The target is an orphan protein from Pseudoalteromonas.

Target sequence: MKDRLIAALALIWVNTATAHQIKAAMTTVLIDPGSAQLEVMHRFHLHDTEHAAEELFGEDADLFNNESDRARFAQYVDNKVAFKDESGKTIPLTLTSGSIDGQFFWVIQRAPVPATLNRLQMRHDALRDIWPAQVNMVNFKTHNTVHTLHFNADDGWLWVDFSK

Starting minibinder: PEKLYFEFDVNNLLEDAEKFSDFLKGNGEYLAKQADTALLEMKSMIKSIKDPQQGADALASMFDFDFGEYIEFSFVN

All structures and binding outcomes here are computed predictions, not measurements.

The first variant puts serine in place of the binder's Phe73, and its predicted affinity comes out far behind that of the starting design, our first parent. Phe73 sits on the second strand and makes no steady target contact, yet with serine the binder cannot be placed reliably. The ring may support the binder's own fold.

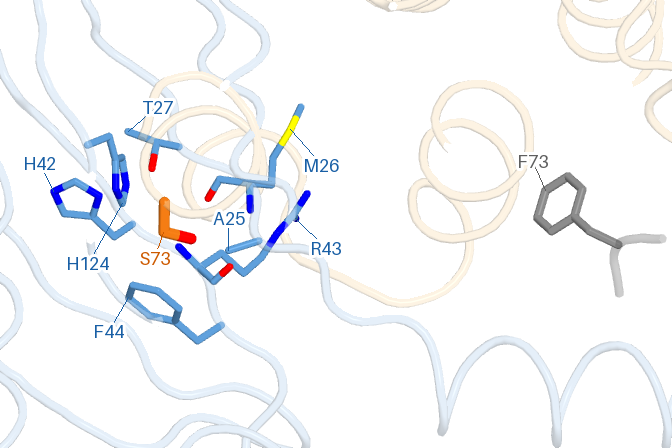
Binder Phe73 (gray) and its serine replacement (orange) are overlaid on the parent's pose, with target residues including Met26, Arg43 and Phe44 in blue. These views use one predicted model apiece and draw its polar contacts as dashes; a bond that most other predictions lack is treated as absent in the text.

With isoleucine in place of Met45, predicted binding is stronger, and this variant becomes the parent. From helix 2, methionine lies against the target's Met26, Met137, Asn139 and Thr148, while isoleucine keeps only Met137 and Thr148. The binder shifts, bringing its Leu40 against target Asn144 and losing, among other contacts, the salt bridge from its Lys50 to target Asp155. A shorter, stiffer hydrophobe may sit more comfortably on these strands.

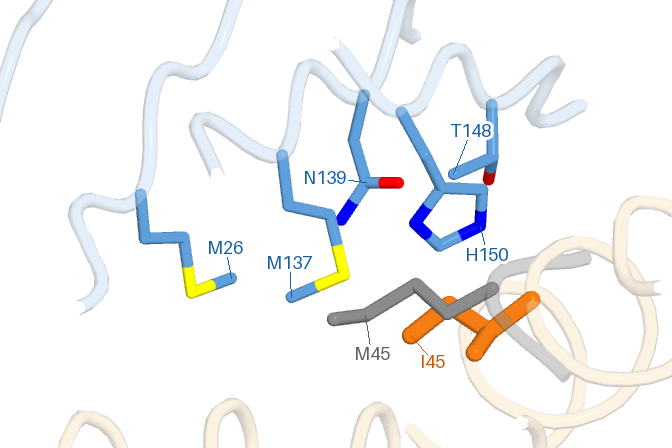
Isoleucine replaces Met45 beside target Met26, Met137 and Thr148.

Glutamate in place of Thr37, together with tryptophan in place of Phe65, is predicted to destabilize the complex severely. In the parent, Thr37 only grazes target Lys141, whereas Phe65, on helix 3, nestles among target Ala24, Ala25, Met26, Arg43, His45 and Phe104. The variant has no dependable pose. The indole may be too large, but either substitution could be responsible.

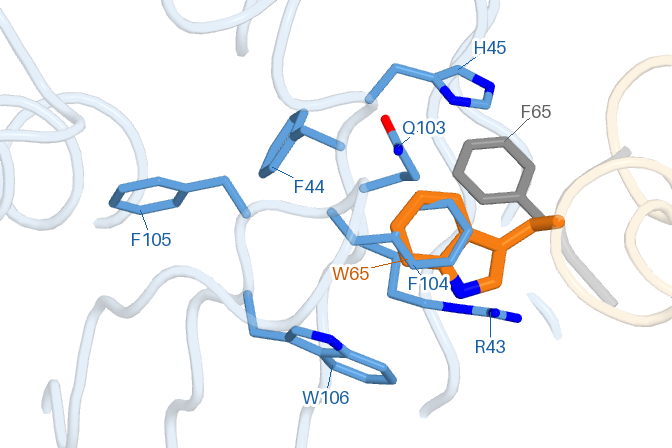
Tryptophan replaces Phe65, overlaid on the parent's pose near target Arg43, His45 and Phe104.

With aspartate in place of Glu41, the complex is predicted to form far less readily. The glutamate, on helix 2, makes a salt bridge to target Lys141 and leans on Val146. Aspartate keeps the charge but is one methylene shorter, so reach may matter in this parent, although the variant's placement is too uncertain to tell.

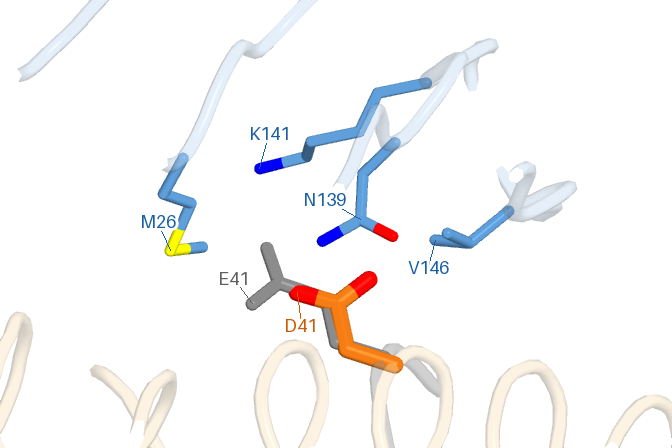
Aspartate replaces Glu41, overlaid on the parent's pose near target Lys141 and Val146.

Leucine in place of Ala58 puts predicted affinity far ahead, and this becomes the parent. Alanine, on helix 3, scarcely reaches the target's Met137 and His150, but leucine rests against both, probably filling an underpacked space. The binder resettles, its Ser48, Gln53 and Asp57 gaining hydrogen bonds while its Leu40 leaves target Asn144.

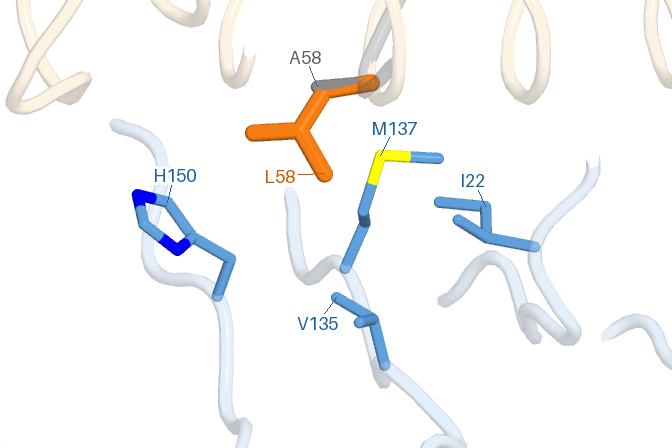
Leucine replaces Ala58 near target Met137 and His150, with the old binder overlaid on the new pose.

With tyrosine in place of Phe23, modelled binding is about the same, so the parent stays. Neither ring at this helix 1 position touches the target consistently, so the added hydroxyl apparently has no partner there.

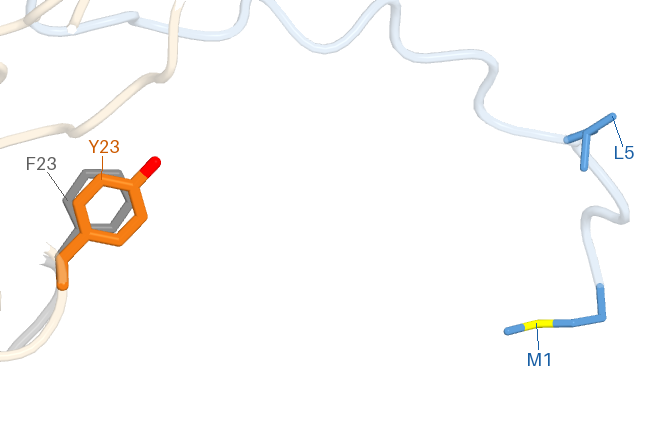
Tyrosine replaces Phe23, shown with target Met1 and Leu5.

Isoleucine in place of Ser61, with valine in place of Phe73, stabilizes the modelled complex, and both are carried forward. Ser61, on helix 3, touches target Ile22, and isoleucine extends this to Ala24, Met26, Val135 and Met137. The pose moves, and the binder's Gln53 and Asp57 give up their hydrogen bonds. Covering that nonpolar patch is the likely benefit, though neither substitution is tested alone. Val73 makes no steady target contact and may preserve the fold where polar serine could not.

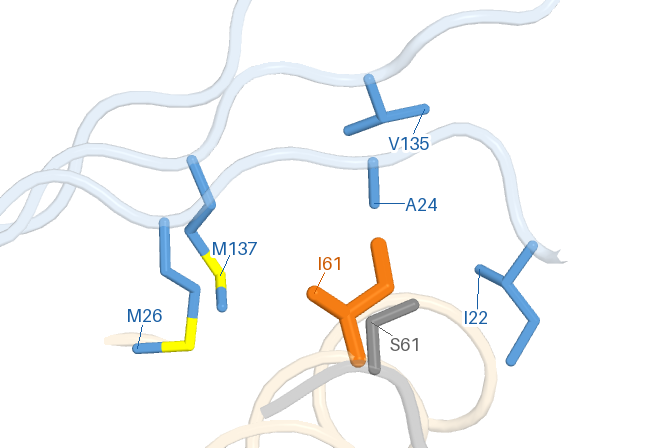
Isoleucine replaces Ser61 among target Ile22, Ala24, Met26, Val135 and Met137.

When glycine stands in place of Ile45, the complex is expected to form less readily. Isoleucine covers target Met137 and Thr148, while glycine just brushes Thr148. A new contact between binder Ile49 and target His150 seems insufficient compensation, and glycine may also loosen the helix.

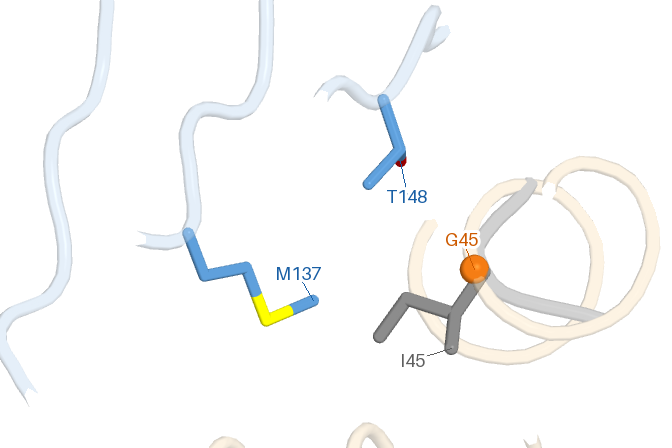
Glycine replaces Ile45 opposite target Met137 and Thr148.

The predicted affinity of a variant with threonine in place of Ile45 and glutamate in place of Phe65 falls far behind the parent's. No convincing pose emerges. Both substitutions put polar groups where hydrophobes covered the target, around Met137 and Met26 respectively. Burying them is probably costly, but their effects cannot be separated.

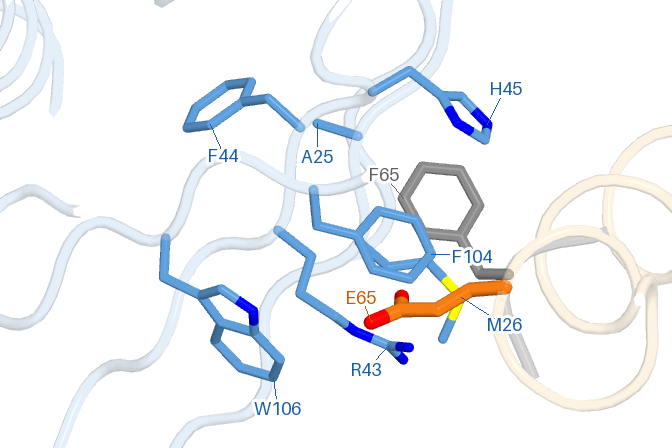
Glutamate replaces Phe65, overlaid on the parent's pose near target Met26, Arg43 and Phe104.

With arginine in place of Glu41 and leucine in place of Phe65, computed binding is far weaker. The salt bridge to target Lys141 disappears, and arginine lies against Asn139 instead. Leucine loses the ring's packing against target Arg43 and Phe104. The binder also shifts, its Leu58 coming off target Met137. Charge repulsion and poorer filling could both contribute.

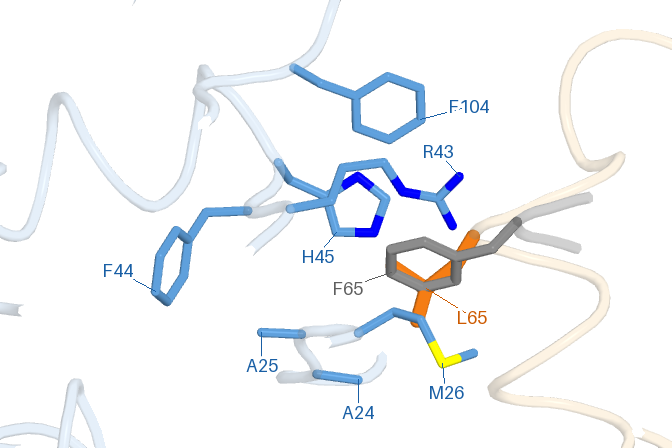
Leucine replaces Phe65 near target Met26, Arg43, His45 and Phe104.

Valine in place of Leu40, with isoleucine in place of Phe65, greatly destabilizes the predicted complex. Position 40, on helix 2, trades target Asn144 for Val146. Ile65 keeps target Met26, Arg43 and Phe104 but loses Ala24, Ala25, His45 and its backbone hydrogen bond to Arg43. I suspect a branched side chain is a poor stand-in for the flat ring, though this pair alone cannot establish that.

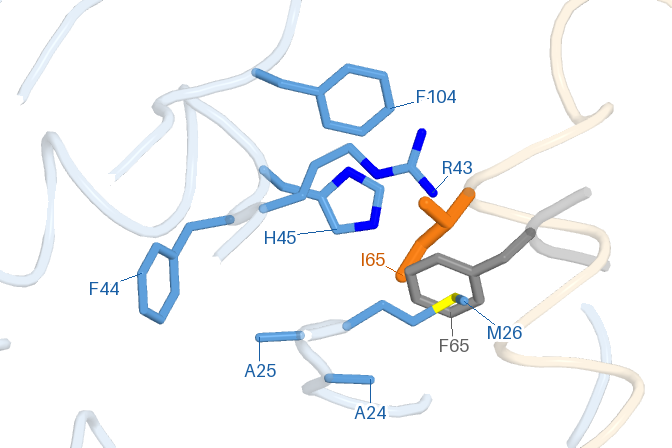
Isoleucine replaces Phe65 near target Ala24, Met26, Arg43 and His45.

Upon putting threonine in place of Glu69, the modelled complex forms about as readily, and the parent is kept. Either loop residue only skims target Gln103, so the charge seems to matter little.

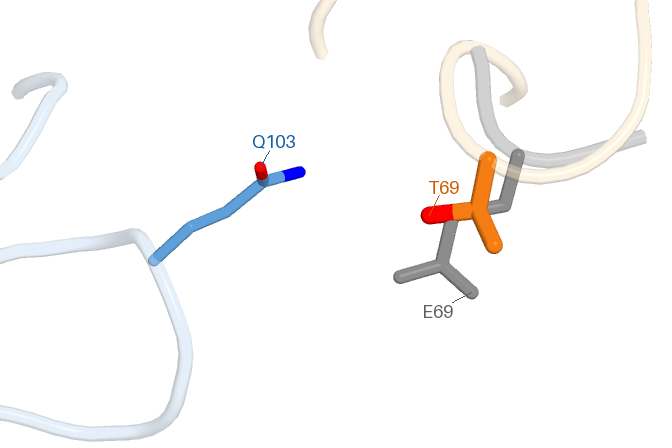
Threonine replaces Glu69 near target Gln103.

Valine in place of Ser44 leaves predicted affinity behind the parent's. From helix 2, serine hydrogen-bonds to the backbone of target Val146 and Thr148 and to the Thr148 side chain. Valine lies against both residues and His147, but has no hydroxyl, which probably leaves the strand's polar groups unsatisfied. The binder's Ser48 also loses its bonds to target His150.

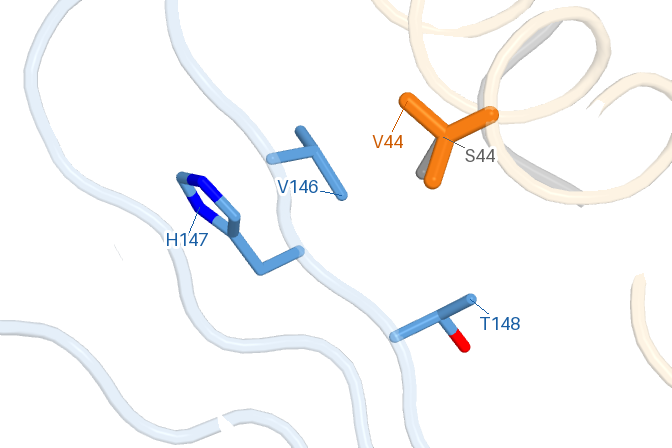
Valine replaces Ser44 near target Val146, His147 and Thr148, with the old binder overlaid on the new pose.

With phenylalanine in place of Leu40, predicted binding is weaker. Leucine rests on target Asn144 in this parent, whereas the ring makes only glancing contact with Asn144 and Val146. The larger, rigid group apparently fits this spot less well.

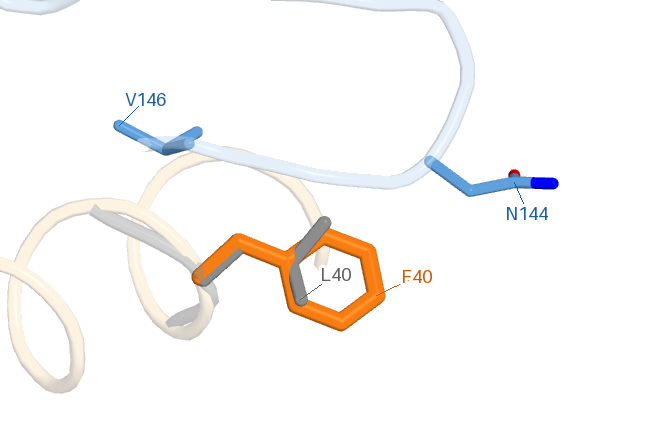
Phenylalanine replaces Leu40 near target Asn144 and Val146, with the old binder overlaid on the new pose.

Leucine in place of Phe65, now alone, destabilizes the computed complex. It keeps target Met26, His45 and the backbone hydrogen bond to Arg43, but no longer packs against Ala24, Ala25, Arg43 or Phe104, suggesting that it underfills the site. The penalty is smaller than when Arg41 accompanies it, so the arginine probably does harm of its own.

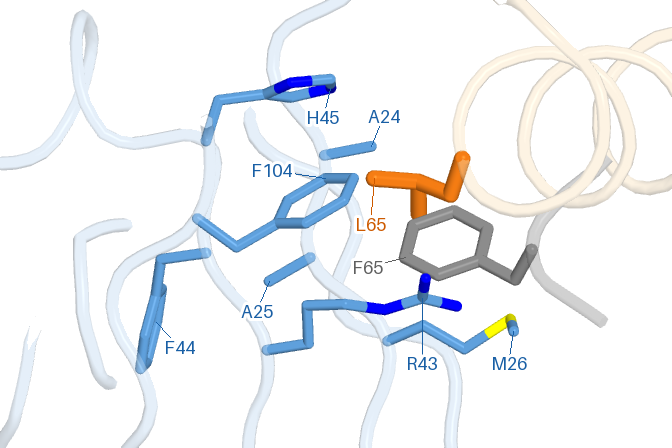
Leucine replaces Phe65 amid target Ala24, Met26, His45 and Phe104.

With only valine in place of Leu40, the complex is predicted to form about as readily, and the parent stays. Contact moves from target Asn144 to Val146, seemingly a fair exchange. This points to Ile65 as the main liability in the earlier pairing.

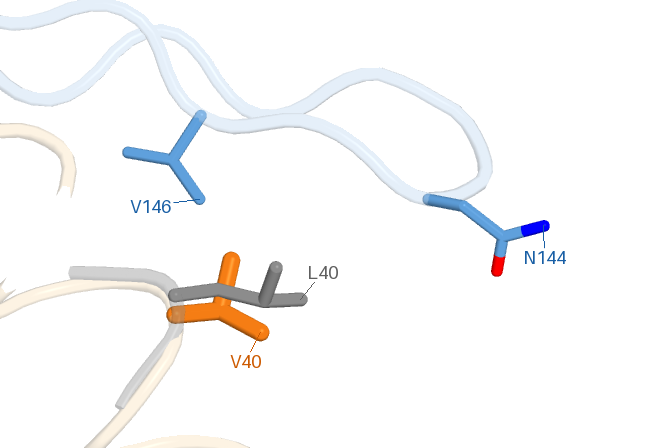
Valine replaces Leu40 beside target Asn144 and Val146.

With aspartate in place of Glu41 and asparagine in place of Asp64, predicted affinity comes out about even, and neither is kept. Asp41 holds the salt bridge to target Lys141 but leaves Val146, and Asn64, on helix 3, preserves the hydrogen bond to target His45. Aspartate can evidently reach the lysine, so length alone cannot explain its earlier result. The better-packed parent may be more forgiving, or Asn64 may compensate.

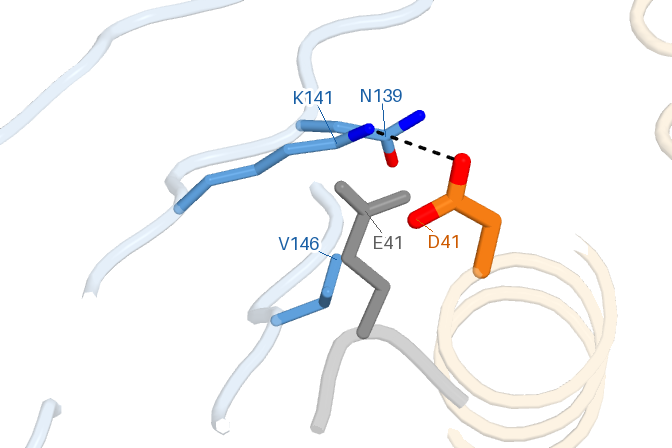
Aspartate replaces Glu41 near target Asn139, Lys141 and Val146.

The best design overall carries Ile45, Leu58, Ile61 and Val73, and is predicted to bind far more strongly than the start.

Final sequence: PEKLYFEFDVNNLLEDAEKFSDFLKGNGEYLAKQADTALLEMKSIIKSIKDPQQGADLLAIMFDFDFGEYIEVSFVN

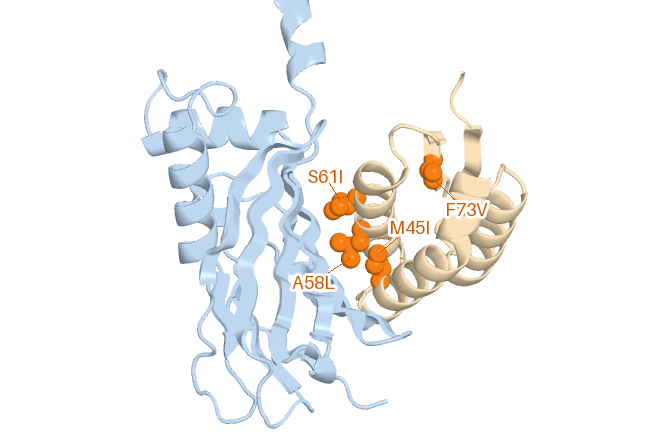
The final complex shows the target in pale blue and the binder in pale orange, with side chains that differ from the start as orange spheres.

The predictions favor a binder that lays helices 2 and 3 across the target's strands and covers the nonpolar surface around Met26 and Met137. On the binder, that means substantial aliphatic side chains at 45, 58 and 61, and phenylalanine at 65, where every variant carrying a replacement fares worse. Around this center they favor polar partners: a small hydroxyl at 44 for the target's strand backbone, and an acid at 41, most safely glutamate, for target Lys141. The binder's Ser48, Asp64 and Asp66 pair with target His150, His45 and Arg43, although none is varied alone.

The predictions argue against glycine at binder position 45, valine at 44, phenylalanine at 40 and probably a positive charge at 41. Positions 23 and 69 tolerate the substitutions tried, while 73 seems best kept hydrophobic even though it makes no steady contact with the target.